Scientist: The starting design is an antibody Fv against an SRPBCC domain-containing protein from Janibacter anophelis, with each chain numbered sequentially.

Target: MSTIQDTIERTITVDAPLERVWGLVAEPGWWINTGTLTEHTITWDGDVAAVTDPTHGTFHIRRVEVREPEYIAWRWAAGGTEEGKQVLDTLCEFFVRPTAKGVEVRVVESGWAGFEDTPFVRDNHAANVEGWETEMAALERALVA

Starting design: VH: EVQLVESGGGLVQPGGSLRLSCAASGFSDVPLFMHWVRQAPGKGLEWVGWIDPDTGATDYADSVKGRFTISADTSKNTAYLQMNSLRAEDTAVYYCARGKQILLYWGQGTLVTVSS VL: DIQMTQSPSSLSASVGDRVTITCRASQDISTRLAWYQQKPGKAPKLLIYSVNYLWSGVPSRFSGSGSGTDFTLTISSLQPEDFATYYCQQNFDYPLTFGQGTKVEIK

Backbone model:
Amino acid sequence: MSTIQDTIERTITVDAPLERVWGLVAEPGWWINTGTLTEHTITWDGDVAAVTDPTHGTFHIRRVEVREPEYIAWRWAAGGTEEGKQVLDTLCEFFVRPTAKGVEVRVVESGWAGFEDTPFVRDNHAANVEGWETEMAALERALVA
Amino acid sequence: EVQLVESGGGLVQPGGSLRLSCAASGFSDVPLFMHWVRQAPGKGLEWVGWIDPDTGATDYADSVKGRFTISADTSKNTAYLQMNSLRAEDTAVYYCARGKQILLYWGQGTLVTVSS
Amino acid sequence: DIQMTQSPSSLSASVGDRVTITCRASQDISTRLAWYQQKPGKAPKLLIYSVNYLWSGVPSRFSGSGSGTDFTLTISSLQPEDFATYYCQQNFDYPLTFGQGTKVEIK
């Protein structure tokens, strides 16, 4: 029997300047929205960004590592942090590099295999696979607009 | 474990009405839609429609728009398919399924036969 | 509506065989494709979502590949419990649509 796959991965190539791509990719919690990039209220406490989205509420997202303009990593709660729910602390890594066809952006969200295999975890994994497909497309649209 | 149990199928004459129920249990807190999918005897799968139980939003396949209505009772974890103006081509096993765009969980189905 | 065309419509295979089923979309659906298994008299069951993610409890002999318009389900070593009908489904746009199915039978 299979276990929950540890990683979710998506790659896009964007016809936009590297500096503009990096600017959006490096924004904490840019992927928290309903399918279109939304300006957030962001407040910092050390390396933790409190990102407030009008629809989804506030997320506390920790910046783990930055290698501008090619790499940034965050830890966040993939299923949210509502009281009584398991916290799905995952690592989201963004890799950014210029190519002949444009700027490549690759997301890798990992840590899923460390969770107990429950309906909550399975459903959130499937939702985040759909979510990264949606959000990476939204990032591309925002950058080429 | 997530379980979906359909009920309410049976024999009905053309032009008649029937109401199907889909009782869900053991589901996670992830907000998911309830879908109806049908399969005519010996045929493939046809999506019928969905409801978002949290908002009440719905959408339907063109073949059933105006004749079928999907509703939900969140206090009972139950979705309903009200089928009106039934036609012979509506004869099928009706499944409920739970998911967003991907249908993660399926019930065992209930048979609806539309025949004079 | 997005049409999903599966091939072959049926195939015969022996236990241990590698089986490949294809699915073609009438337009680019990116990676928004799922595979379901259905045994006679039973409901469909999810196997693979978003082209290549195995649903929980699905054996690793199942795999998927493709993007855009052309997609493949592979069973690396067919087992007795794998004789079933397989459906692809696009979730790129409504209405959600399925392929016509591929029946895998014992040789």

How does it sit?

Colleague: It lies mainly along the target's helical surface from P119 to E133. VH covers P119, F120, D123 and E130, while VL takes H125, V129 and E133 and reaches the strand carrying I8, E9 and R10. All structures and binding changes here are computed, and none is confirmed by measurement.

Scientist: The first step changes VL S to N at position 50 and Y to R at position 53. S50 hydrogen-bonds to target E133, while Y53 lies against I8, H125 and V129 and bonds to the E9 backbone. What happens?

Colleague: Predicted affinity decreases sharply, and the variant has no reliable placement. Arginine may be a poor substitute for a ring on that largely nonpolar patch, though N50 could also be responsible.

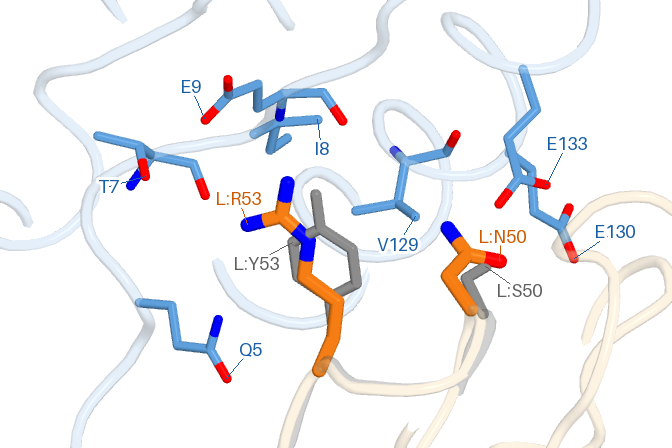
VL S to N at position 50 and Y to R at position 53, overlaid on the earlier pose near target I8, V129 and E133, with old side chains gray, new ones orange and target residues blue. Only one of the repeated predictions is pictured each time, with dashes for its possible hydrogen bonds; the text follows the consensus of the predictions, so the two can differ.

Scientist: What about VH D to W at position 29 with VL S to D at position 30? D29 rests against target K85, and S30 hydrogen-bonds to R10.

Colleague: The modelled interaction gets much weaker. D30 forms a salt bridge with R10, but W29 finds no lasting contact. The bulky ring may suit the loop poorly, or the bridge may not repay the cost of taking water from its charges.

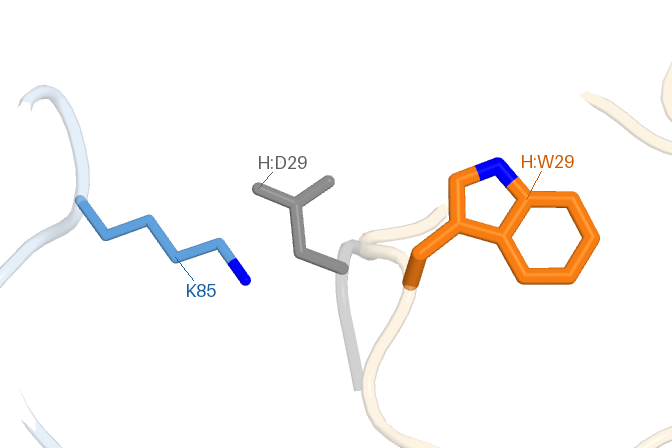
VH D to W at position 29, beside target K85.

Scientist: Next, VH takes S to I at position 28 and D to E at position 29. D29 has that K85 contact, while S28 touches target P119 and F120 and hydrogen-bonds to D123.

Colleague: This scores far below the reference, with no trustworthy pose. Isoleucine branches close to the backbone and might crowd the site, but the substitutions aren't separated here.

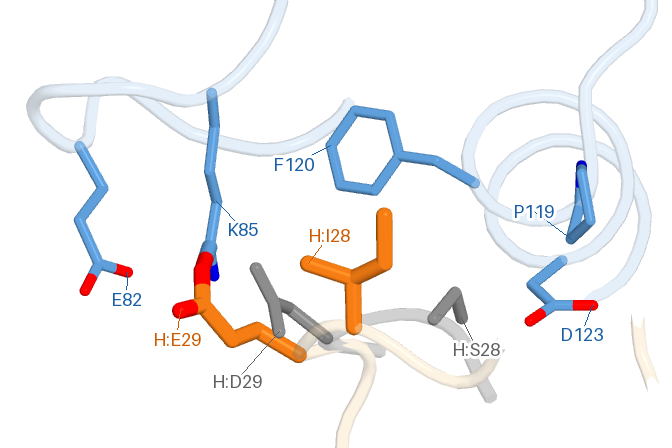
VH S to I at position 28 and D to E at position 29, near target K85, F120 and D123.

Scientist: And VH Q to K at position 101 with VL R to Y at position 32? Q101 grazes target E130. R32 makes a salt bridge with E133 and a hydrogen bond to T134.

Colleague: Predicted affinity decreases. K101 still only grazes E130, and Y32 leans on E133 without either polar link. VL's backbone bond to target Q5 also moves from L54 to N52. Tyrosine beside an acid is a plausible cause, though unproven.

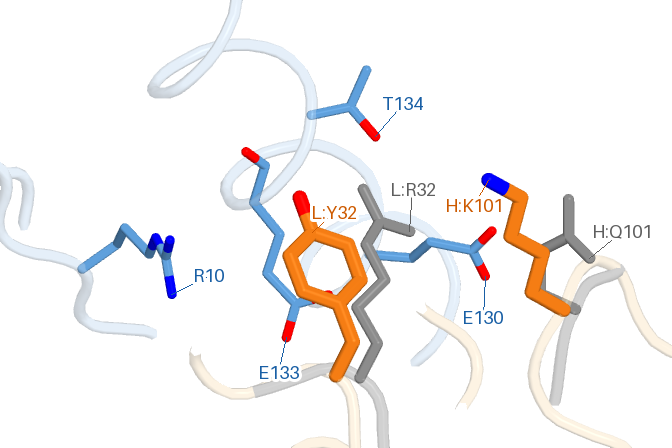
VH Q to K at position 101 and VL R to Y at position 32, near target E130, E133 and T134.

Scientist: Suppose VH takes Y to K at position 105, and VL takes T to E at position 31. Y105 presses on target D123 and hydrogen-bonds to it, while T31 bonds to R10 and E133.

Colleague: The modelled interaction gets weaker. K105 has no persistent contact, E31 only skims its partners, and VL L54 loses its bond to Q5. VH L32 and R98 now engage D123, apparently without making up for those losses. E31 may also be repelled by E133.

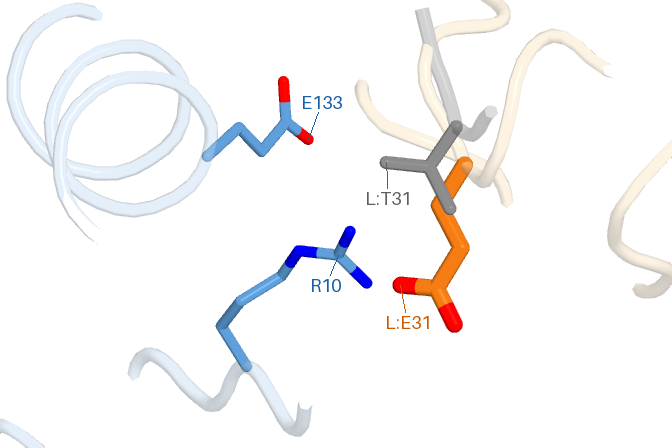
VL T to E at position 31, near target R10 and E133.

Scientist: What does VH S to V at position 28 do alone, replacing the serine against target P119, F120 and D123?

Colleague: Predicted affinity decreases steeply, and no dependable pose emerges. This substitution is enough on its own. Valine shares isoleucine's branching at the first side-chain carbon, so that shape may be the difficulty.

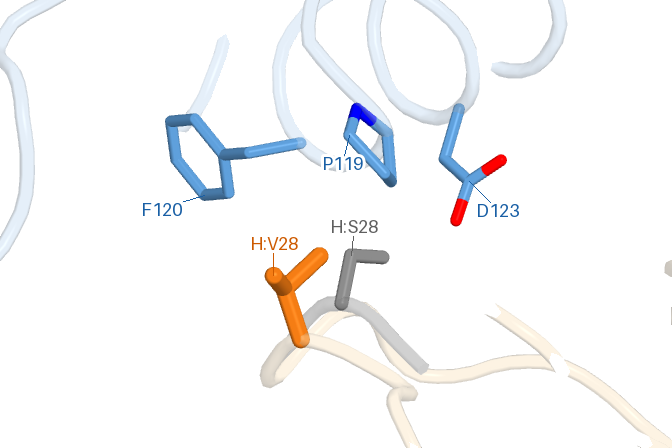
VH S to V at position 28, near target P119, F120 and D123.

Scientist: Now VL L to F at position 54. The leucine touches target S2, and its backbone bonds to Q5.

Colleague: It scores above the reference and replaces it. F54 keeps the Q5 bond and VL N52 adds another, although VL T31 loses its bond to R10 and S56 its bond to D117. The ring has no clear packing partner, so it may help indirectly by settling the loop.

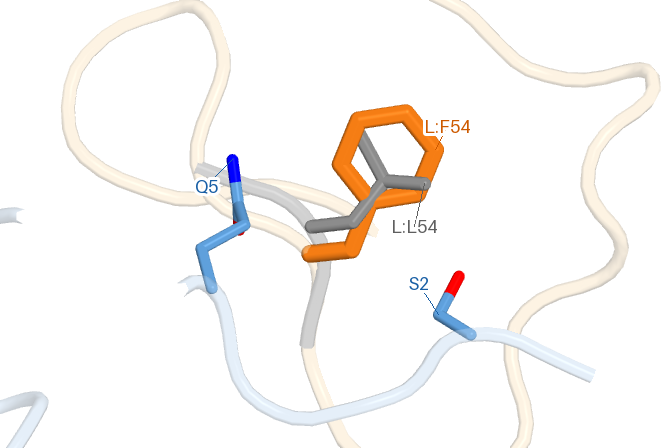
VL L to F at position 54, near target S2 and Q5.

Scientist: With F54 in place, how about VH L to G at position 32 and VL R to Y at position 32? The leucine brushes target D123, and the arginine pairs with E133.

Colleague: The modelled interaction gets weaker. G32 makes no regular contact, VH V30 comes off F120, and Y32 touches E133 without a salt bridge. Glycine may loosen the VH loop, but this tyrosine has now featured in both declines where it appears.

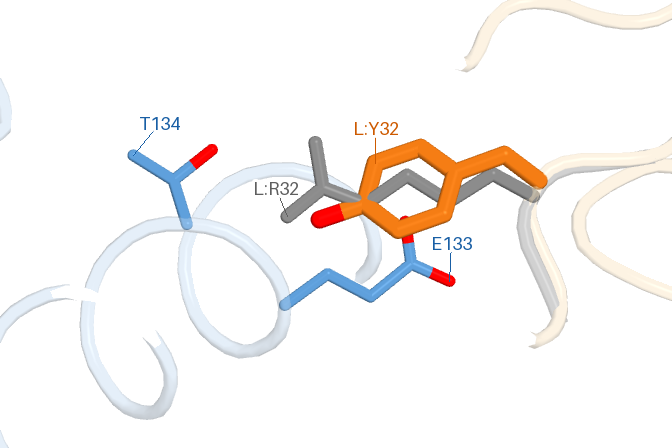
VL R to Y at position 32, near target E133 and T134.

Scientist: The next step combines VH K to L at position 100 with VL R to Q at position 32. K100 hardly reaches target E130, while R32 has its E133 salt bridge.

Colleague: Predicted affinity increases, and both substitutions enter the reference. L100 settles against A127, and Q32 stays against E133. VH L104 gains contact with D123 and VL Y49 with H125, while VH D29 leaves K85 and the like-charged E82. Leucine against alanine is a sensible nonpolar match, though the credit can't be divided. The E133 salt bridge appears dispensable.

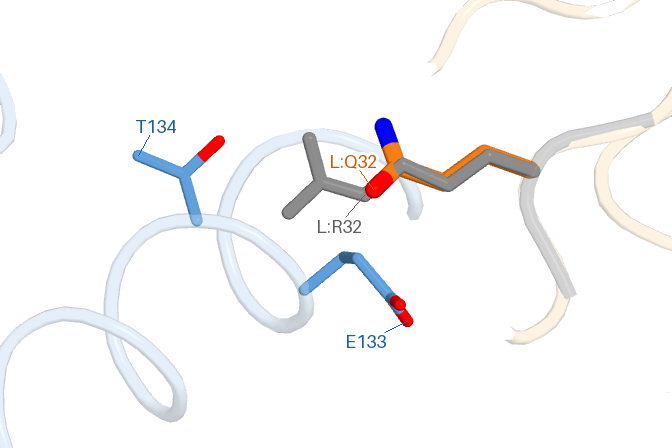
VL R to Q at position 32, near target E133 and T134.

Scientist: What about VH I to V at position 102? I102 lies against target E130 and bonds to it through the backbone.

Colleague: Predicted affinity is essentially unchanged, so the reference keeps isoleucine. Valine preserves both interactions, suggesting that the extra carbon contributes little.

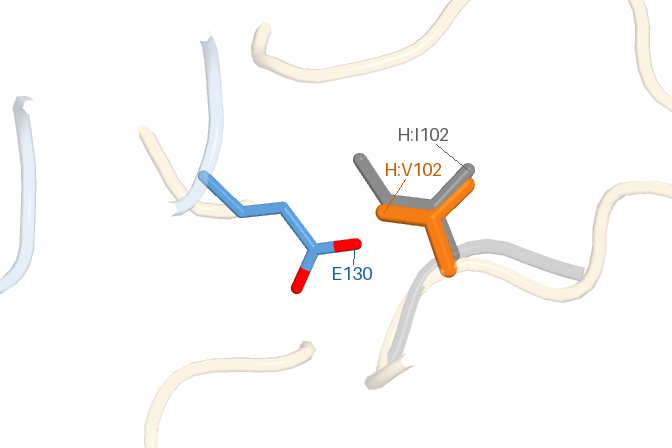
VH I to V at position 102, beside target E130.

Scientist: Then take VH L to N at position 100 with VL T to K at position 31. L100 sits on target A127, and T31 hydrogen-bonds to E133.

Colleague: That scores far below the reference. The pose shifts, with N100 touching P119 and bonding to D123, and K31 just reaching E82. VH I102 loses its E130 bond, and VH L32 and L104 leave D123. The new polar contacts seem a poor exchange for the earlier fit, whichever substitution drives the move.

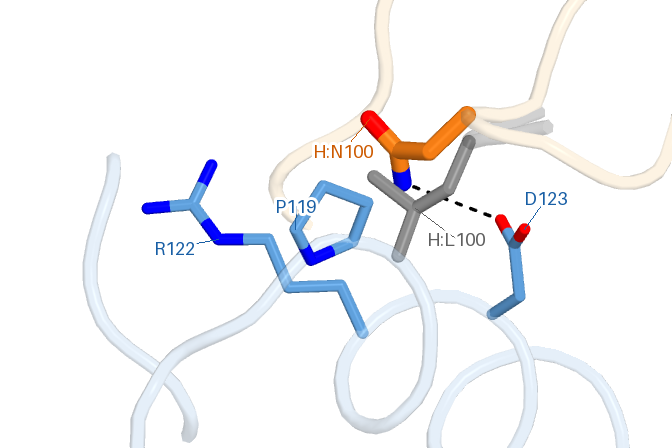
VH L to N at position 100, near target P119, R122 and D123, with the old binder overlaid on the new pose.

Scientist: And VH D to Q at position 29 with VL S to P at position 56? D29 now only brushes target F120, and S56 rests on R122.

Colleague: The modelled interaction holds about level, and neither is kept. Q29 touches K85, and P56 stays on R122. VH V30 reaches N124, and VL W55 and G57 form backbone bonds with S2. Those additions bring no evident gain, but a compact residue seems acceptable at 56.

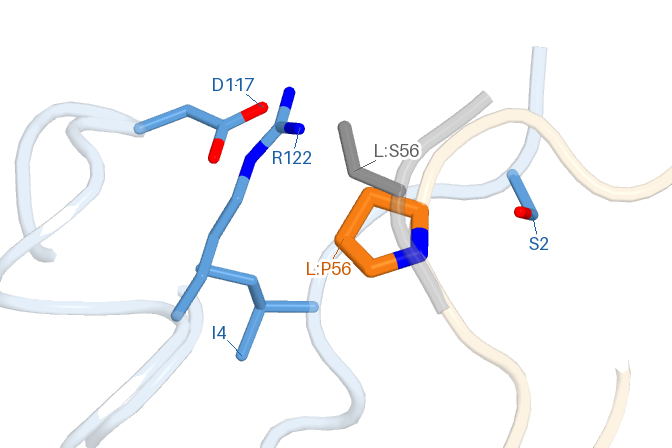
VL S to P at position 56, near target S2, D117 and R122.

Scientist: Consider VH S to M at position 28 with VL F to Y at position 54. S28 contacts target P119, F120 and D123, and the F54 backbone bonds to Q5.

Colleague: The pair scores about even with the reference, which stays. Y54 keeps the bond and also lies against Q5. M28 has no stable contact and VH L32 leaves D123, but VH F27 picks up F120. So serine's hydrogen bond looks replaceable, and flexible methionine may avoid the crowding suspected for valine and isoleucine. The two substitutions could also be offsetting each other.

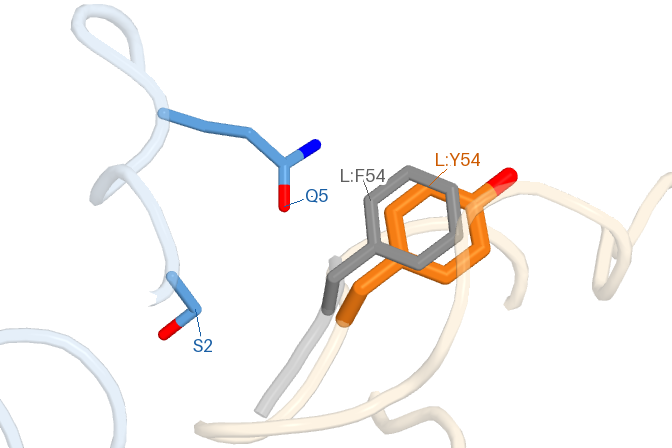
VL F to Y at position 54, near target S2 and Q5.

Scientist: What follows from VH Y to N at position 105 and VL F to A at position 54? Y105 holds target D123, and F54 has its backbone bond to Q5.

Colleague: Predicted affinity decreases. N105 loses steady hold of D123, and A54 scarcely meets Q5. VH R98 forms a salt bridge with D123 and VH D29 returns to K85, evidently without compensating. Either missing ring could explain the decline.

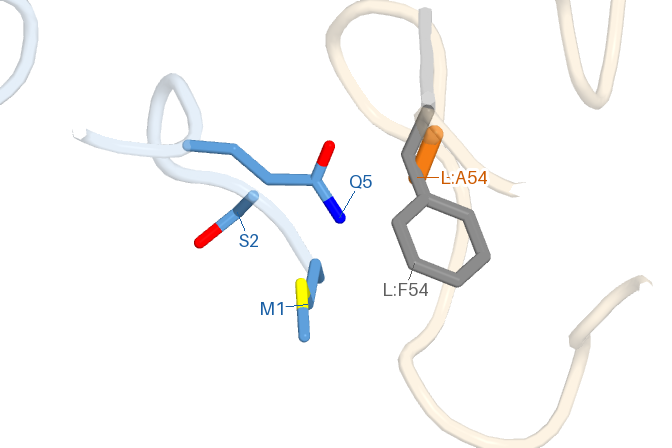
VL F to A at position 54, near target M1, S2 and Q5.

Scientist: Now VH Q to K at position 101 with VL Y to F at position 49. The Q101 backbone bonds to target E130. Y49, a framework residue, covers H125, A126 and V129 and hydrogen-bonds to H125.

Colleague: The modelled interaction gets stronger, making this the new reference. K101 keeps the backbone bond, and F49 stays on A126 and V129 while giving up H125. VH D29 moves near E82 again. A purely nonpolar ring may suit that patch, and lysine may complement the acidic surroundings, though no salt bridge appears. K101 also featured in an earlier decline, so its own effect is uncertain.

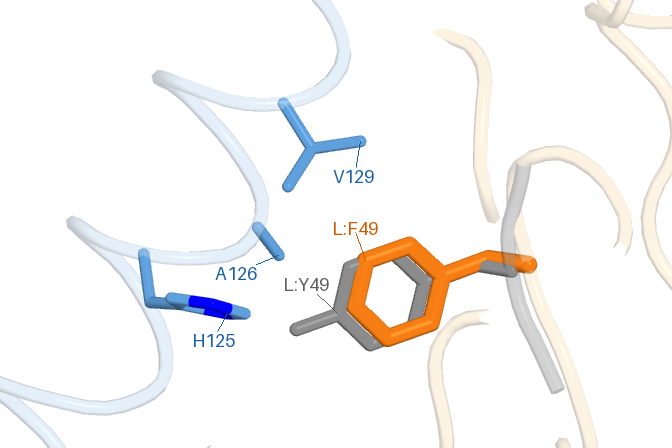
VL Y to F at position 49, near target H125, A126 and V129.

Scientist: What if VL goes back, F to L at position 54, where the backbone bonds to target Q5?

Colleague: It scores below the reference. L54 keeps that bond and touches S2, but VL N52 loses its Q5 bond and VH V2 leaves P119. Phenylalanine thus comes out ahead in both backgrounds, perhaps through its effect on the loop.

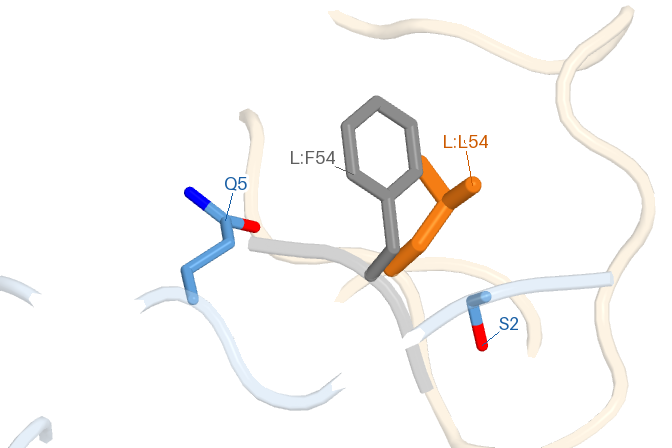
VL F to L at position 54, near target S2 and Q5.

Scientist: And VL S to W at position 56, where serine rests against target R122?

Colleague: Predicted affinity decreases greatly, and the complex can't be placed reliably. Since proline is tolerated here in a paired step, tryptophan is probably too bulky.

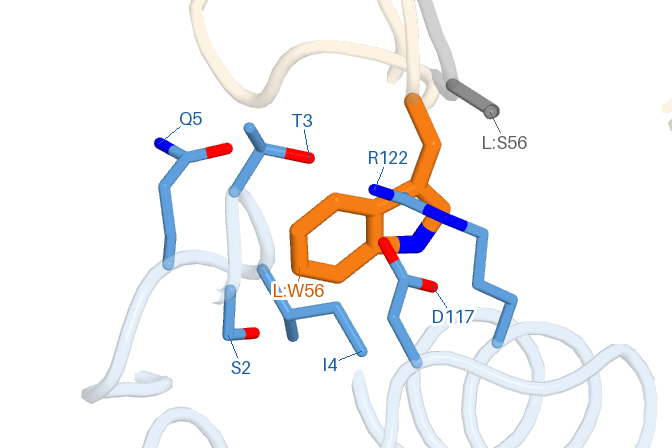
VL S to W at position 56, overlaid on the earlier pose near target I4, D117 and R122.

Scientist: Which design comes out best overall?

Colleague: The one carrying VH L100 and K101 with VL Q32, F49 and F54. It scores far above the start, with a confidently modelled interface.

Final design: VH: EVQLVESGGGLVQPGGSLRLSCAASGFSDVPLFMHWVRQAPGKGLEWVGWIDPDTGATDYADSVKGRFTISADTSKNTAYLQMNSLRAEDTAVYYCARGLKILLYWGQGTLVTVSS VL: DIQMTQSPSSLSASVGDRVTITCRASQDISTQLAWYQQKPGKAPKLLIFSVNYFWSGVPSRFSGSGSGTDFTLTISSLQPEDFATYYCQQNFDYPLTFGQGTKVEIK

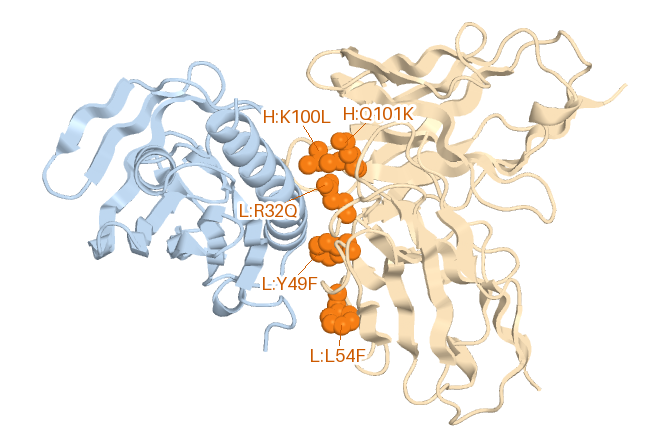
The whole final complex, with the target pale blue, the binder pale orange and side chains that differ from the start as orange spheres.

Scientist: So what does this target want from a binder?

Colleague: The predictions favor nonpolar cover on the helical surface, edged by hydrogen bonds. That means VH L100 on target A127, VL F49 on A126 and V129, and VL Y53 on I8 and V129. Target D123 is held by VH Y105 and S28, with L32 and L104 alongside. E130 takes backbone bonds from VH 101 and 102, where 102 can be isoleucine or valine. Around E133, the favored residues are neutral and polar: VL S30, T31 and Q32. VL 54 prefers an aromatic ring, and VL 56 something compact.

The clearest things to avoid are valine, and probably isoleucine, at VH 28, and tryptophan at VL 56. Paired steps also argue, less firmly, against charge at VL 31, tyrosine at VL 32, and removing the rings at VL 53 or VH 105. A new salt bridge alone is no sign of higher predicted affinity.